Client: What surface does the binder cover on this target, dihydroneopterin aldolase from Rhodospirillales?

The target sequence is: MRISEATLVLRGFEVQASIGIHDFEKAAPQRLLIDIELTLNSAARPEADHIDHVVDYDFLRTETAKLLTARHYELQETLCHDIAEFCLARSEVRHVSVYSRKPDVYPDCESVGFRLMASK

The starting antibody Fv is: VH: EVQLVESGGGLVQPGRSLRLSCTASGFIFGIFHMDWVRQAPGKGLEWVAEIASKFRDYHTEYAESVKGRFTISRDDSKSIVYLQMNSLRTEDTALYYCTRKSQRKARRGPDVVMDVWGKGTTVTVSS VL: DIQMTQSPSSVSASVGDRVTITCRASQSIDNDLNWYQQKPGKAPKLLIYKADSLQSGVPSRFSGSGSGTDFTLTISSLQPEDFASYFCQQRYSYPLTFGGGTKVEME

Consultant: It covers a patch of strands, loops and helix, centred on target Q16 to S18 and F24 to Q30, and flanked by T69 to H72 and the loop from P103 to C109. The contacts come from the heavy chain's CDR loops. Numbering is sequential along each chain and follows no antibody scheme. Nothing here comes from an assay: structures and binding effects alike are a model's predictions.

Client: What does heavy Q103→M, in CDR-H3, do?

Consultant: It gives a predicted gain. The glutamine rests against target F24 and Q30, with a backbone-to-backbone hydrogen bond to P29. Methionine keeps all that and also reaches target D104 and V105. Its flexible, nonpolar side chain probably suits the space beside F24 and V105 better than an amide does. This variant becomes the current lead.

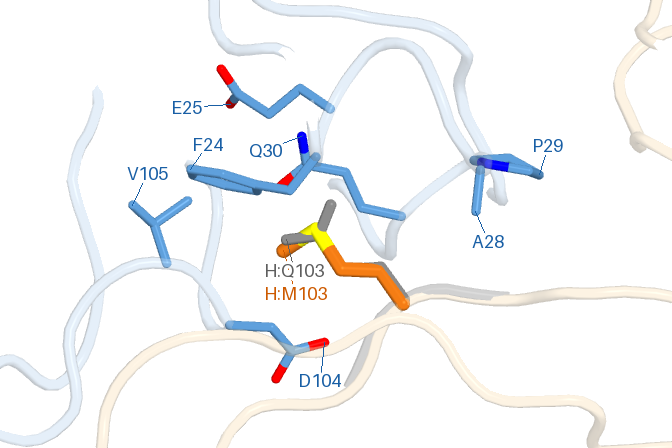
Heavy Q103→M, with the old side chain gray, the new one orange, and target residues including F24, Q30, D104 and V105 blue. The close-ups each come from a single predicted structure, whose polar contacts are dashed; the text follows the consensus of the predictions, so the two can differ.

Client: On that background, how about heavy R56→E in CDR-H2?

Consultant: This variant is expected to be a stronger binder. Arginine lies against target K26, putting positive charges close together. Glutamate only grazes that lysine, so the benefit likely comes from swapping repulsion for attraction, which needs no tight contact. The current lead now carries heavy M103 and E56.

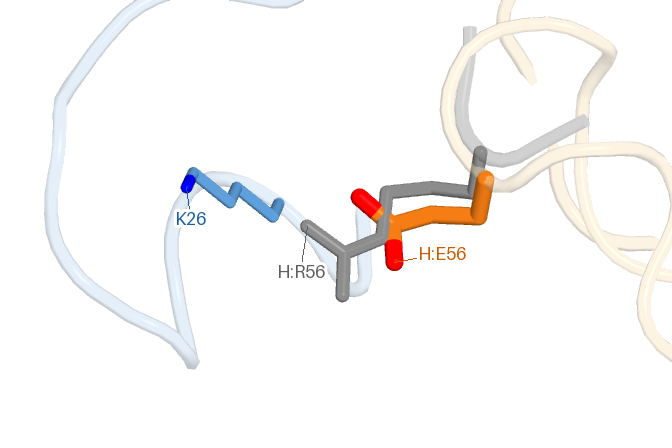
Heavy R56→E beside target K26.

Client: And heavy H33→Y, in CDR-H1?

Consultant: That is a predicted loss. Histidine hydrogen-bonds to the backbone of target K26 and A27. Tyrosine still leans on A27 but forms neither bond, presumably because its longer side chain puts the polar group out of register. Histidine stays.

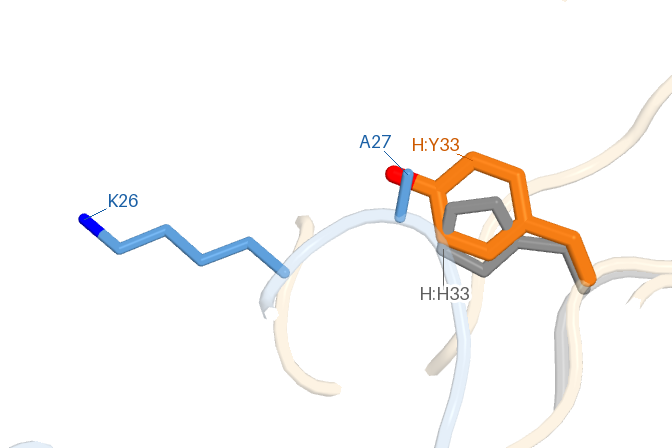
Heavy H33→Y with target K26 and A27.

Client: What happens with heavy S102→D in CDR-H3?

Consultant: The predicted loss is large. Serine just brushes target Q16, A28 and P29. With aspartate, the antibody cannot be placed reliably on the target, so there are no new contacts to interpret. Burying a charge there may be costly, but that is conjecture. The change is dropped.

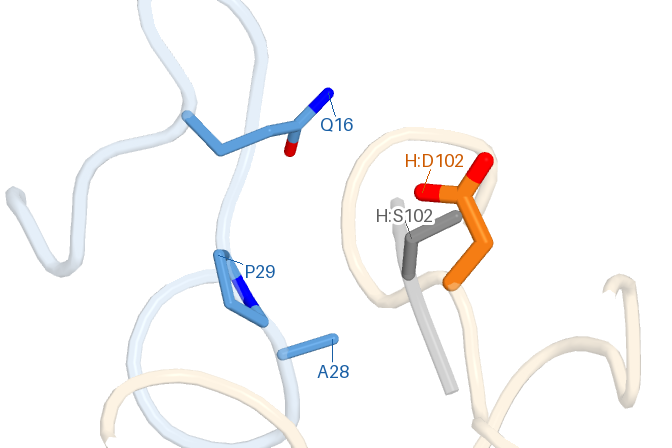
Heavy S102→D laid onto the earlier design's pose, near target Q16, A28 and P29.

Client: How does heavy E56→I compare with the current lead?

Consultant: It is expected to be a weaker binder. Isoleucine sits more closely against target K26 than glutamate does, but offers no opposite charge. Heavy K54 also loses its hydrogen bond to the backbone of target T69. The added packing apparently cannot make up for these losses.

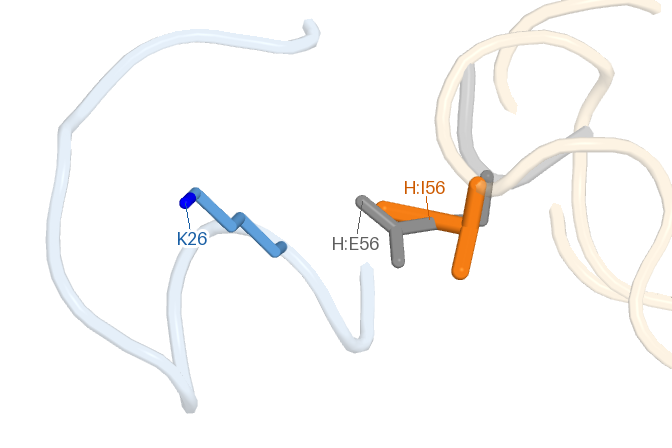
Heavy E56→I next to target K26.

Client: And heavy E56→A?

Consultant: This too is a predicted loss. Alanine has no lasting contact with the target, and heavy H33 loses its bond to the backbone of target K26. Since both neutral replacements fall short, glutamate's negative charge seems useful beyond simply removing arginine. Heavy E56 is retained.

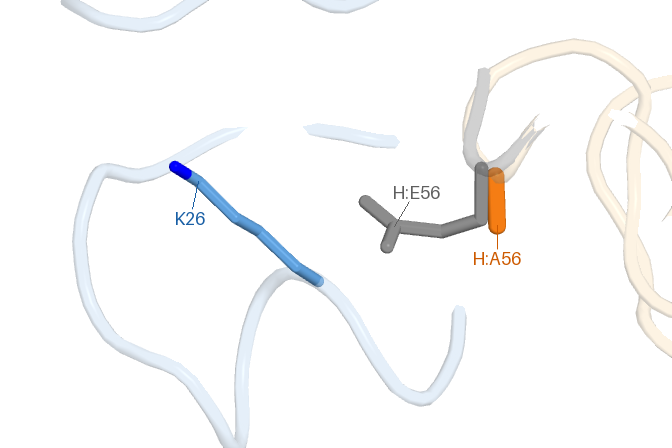
Heavy E56→A near target K26.

Client: What about heavy R107→K in CDR-H3?

Consultant: Predicted binding is about the same. Either residue only skims target P107, and the positive charge is preserved, so the target probably sees little difference. The current lead keeps arginine.

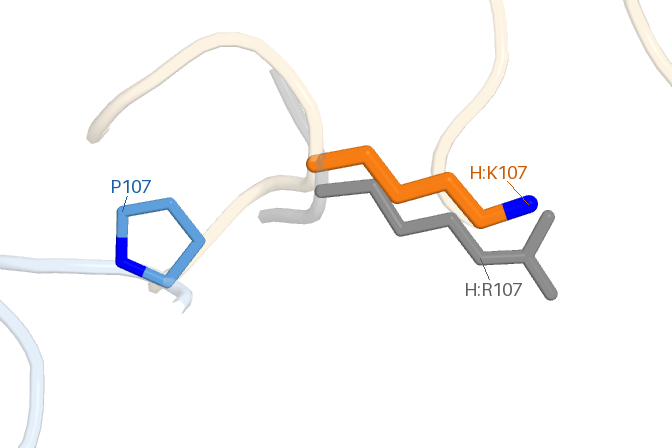
Heavy R107→K alongside target P107.

Client: What comes of heavy S102→F?

Consultant: A predicted gain. Where serine hardly meets the target, phenylalanine lies against Q16, P29, Q30 and R31. Heavy V112 also gains contact with target F24. The ring seems to fill unused space, and it can pack against both proline and the carbon-rich parts of polar side chains. Heavy F102 joins M103 and E56 in the current lead.

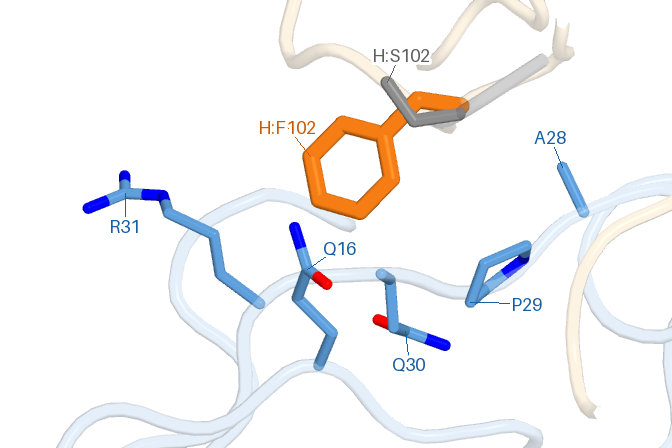
Heavy S102→F among target Q16, A28, P29, Q30 and R31.

Client: Then what about heavy F102→P?

Consultant: That variant is expected to be a far weaker binder. It gives up the aromatic ring that covers target Q16 and P29 to R31, and no trustworthy bound arrangement emerges to show what replaces those contacts. Proline restricts the backbone and might distort the loop beside heavy M103, though this is only a guess. Phenylalanine remains.

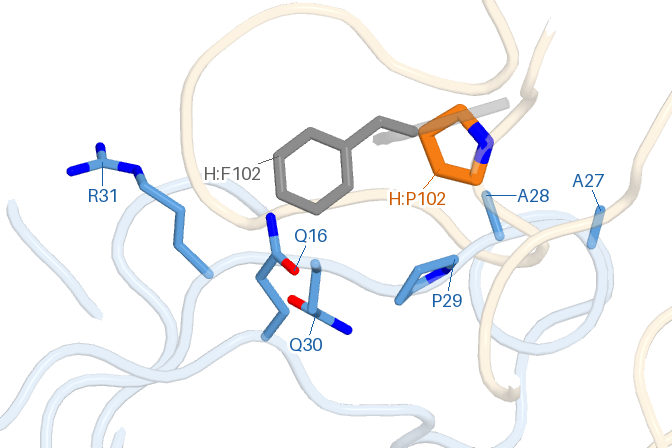
Heavy F102→P laid onto the earlier design's pose, with target Q16 and A27 to R31.

Client: How does heavy F55→T, in CDR-H2, fare?

Consultant: It brings a predicted loss. Phenylalanine spans target S18, A70, R71 and H72, whereas threonine reaches only R71 and H72. Heavy E56 now settles against target K26, evidently without compensating. A large side chain seems necessary to bridge these stretches of the target, and heavy F55 is kept.

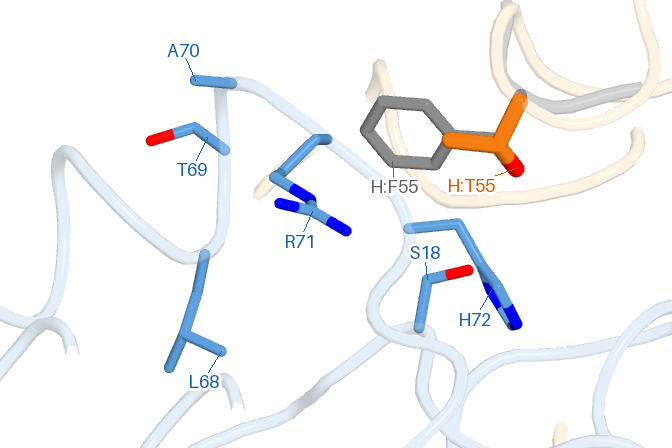
Heavy F55→T facing target S18 and L68 to H72.

Client: And heavy F102→T?

Consultant: A weaker binder is expected. Threonine hydrogen-bonds to target Q16 and the backbone of P29, but the ring's broad packing goes, as does the contact of heavy V112 with target F24. The new bonds partly just replace bonds to water, which may explain why covering this surface is worth more. The current lead stands.

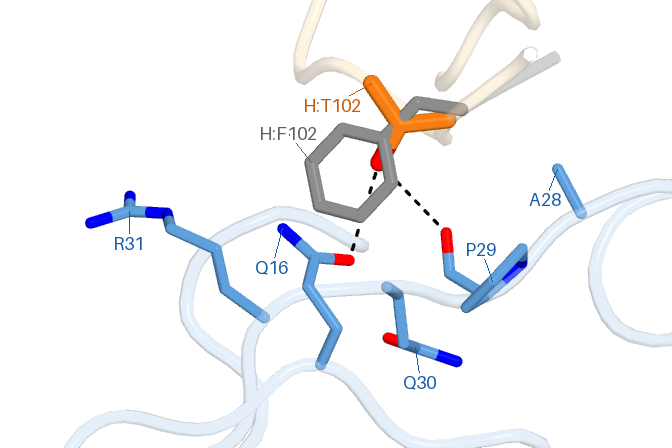
Heavy F102→T with target Q16 and A28 to R31.

Client: What does heavy F32→V do in CDR-H1?

Consultant: The result is a predicted loss. Phenylalanine touches both target Q16 and P29, while valine holds only P29. Valine is also hydrophobic, so the shortfall is probably one of reach. The change is not carried forward.

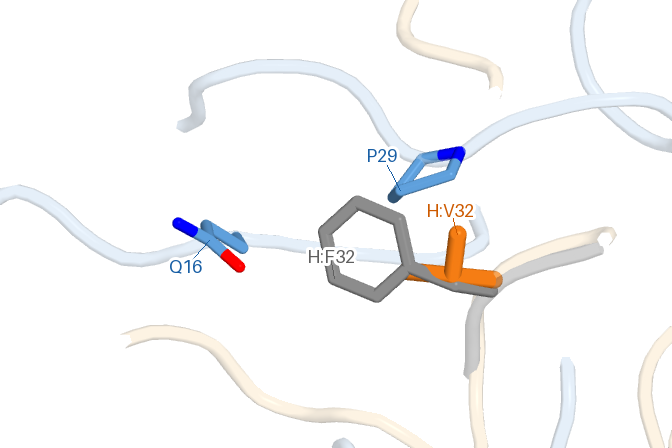
Heavy F32→V beside target Q16 and P29.

Client: How about heavy R104→K in CDR-H3?

Consultant: No real difference in binding is predicted. Arginine and lysine each make only glancing contact with target D104. Both are positive, so this variant cannot tell us whether the charge matters. Arginine stays in place.

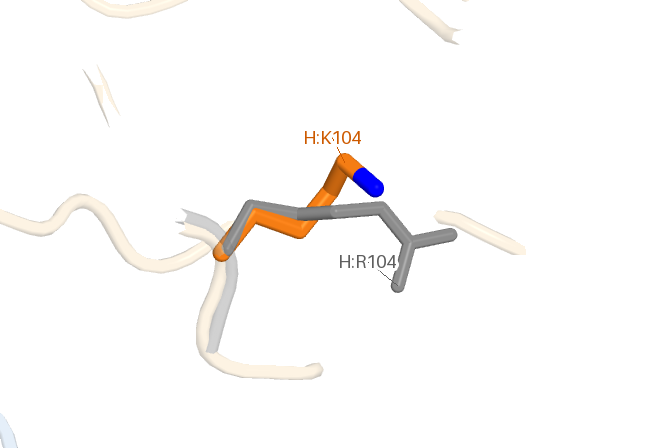
Heavy R104→K, with no target residue near enough to be drawn.

Client: And heavy R100→T, in the same loop?

Consultant: It is expected to be a weaker binder. Arginine only grazes target Q16, and threonine makes no consistent contact. The bigger difference is at heavy F102, which loses its packing against target P29, Q30 and R31. This suggests that heavy R100 helps hold the loop so the ring can seat, and it is retained.

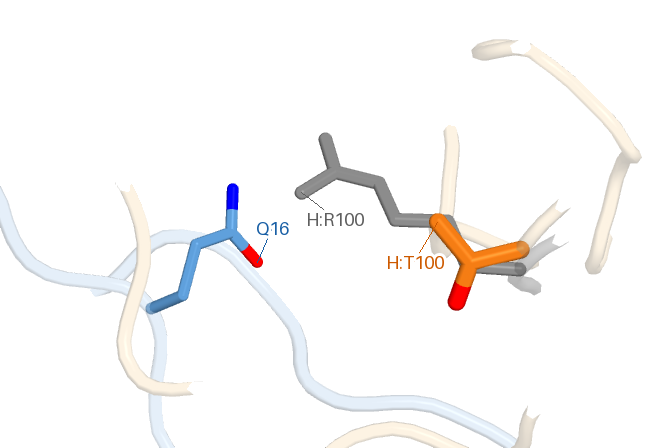
Heavy R100→T near target Q16.

Client: What is the effect of heavy V112→I, also in CDR-H3?

Consultant: Expected binding is essentially unchanged. Valine contacts target F24 and A28. Isoleucine adds A27, and heavy E56 comes to rest on target K26. The contacts do not explain why this extra packing brings no clear benefit. The current lead keeps valine.

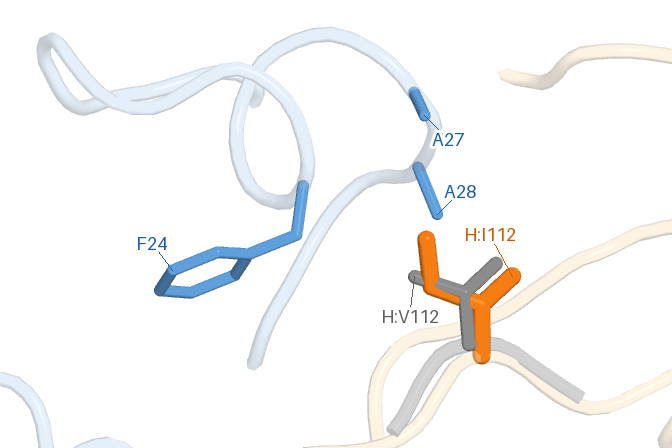
Heavy V112→I with target F24, A27 and A28.

Client: Which design comes out best overall?

Consultant: The one combining heavy R56→E, S102→F and Q103→M, with the light chain unchanged. It is expected to be a far stronger binder than the start, and its interface is modelled with confidence.

Its sequence is: VH: EVQLVESGGGLVQPGRSLRLSCTASGFIFGIFHMDWVRQAPGKGLEWVAEIASKFEDYHTEYAESVKGRFTISRDDSKSIVYLQMNSLRTEDTALYYCTRKFMRKARRGPDVVMDVWGKGTTVTVSS VL: DIQMTQSPSSVSASVGDRVTITCRASQSIDNDLNWYQQKPGKAPKLLIYKADSLQSGVPSRFSGSGSGTDFTLTISSLQPEDFASYFCQQRYSYPLTFGGGTKVEME

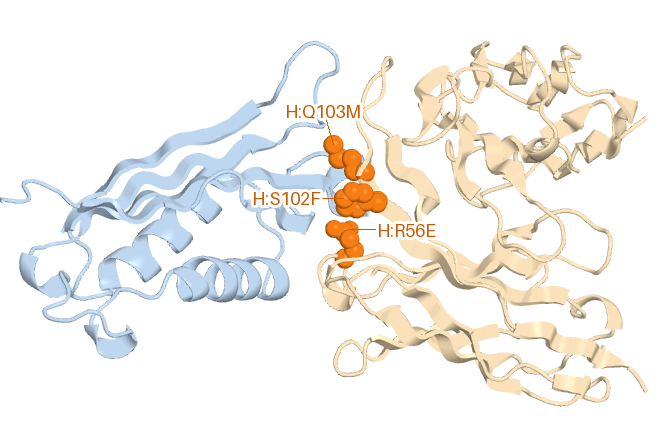
The whole final complex, with the target pale blue, the binder pale orange, and the side chains that differ from the start as orange spheres.

Client: So what does this target want from a binder?

Consultant: The predictions favor broad nonpolar packing around target Q16 and P29, supplied by heavy I31 and aromatic rings at heavy 32 and 102. They favor another ring at heavy 55, bridging target S18 and A70 to H72, and a flexible nonpolar side chain at heavy 103, reaching target F24 and V105. Heavy P110 and V112 also cover target F24, while heavy I28 meets target T69.

Among polar residues, they favor histidine at heavy 33 for its bonds to the target backbone, a negative charge at heavy 56 near target K26, and arginine at heavy 100, apparently as loop support. Heavy K105 bonds to the backbone of target Y106 and C109, though no variant tests its importance.

Above all, the predictions argue against aspartate or proline at heavy 102. They also disfavor trading the phenylalanines for small side chains, even where hydrogen bonds result, along with tyrosine at heavy 33 and a positive or nonpolar residue at heavy 56.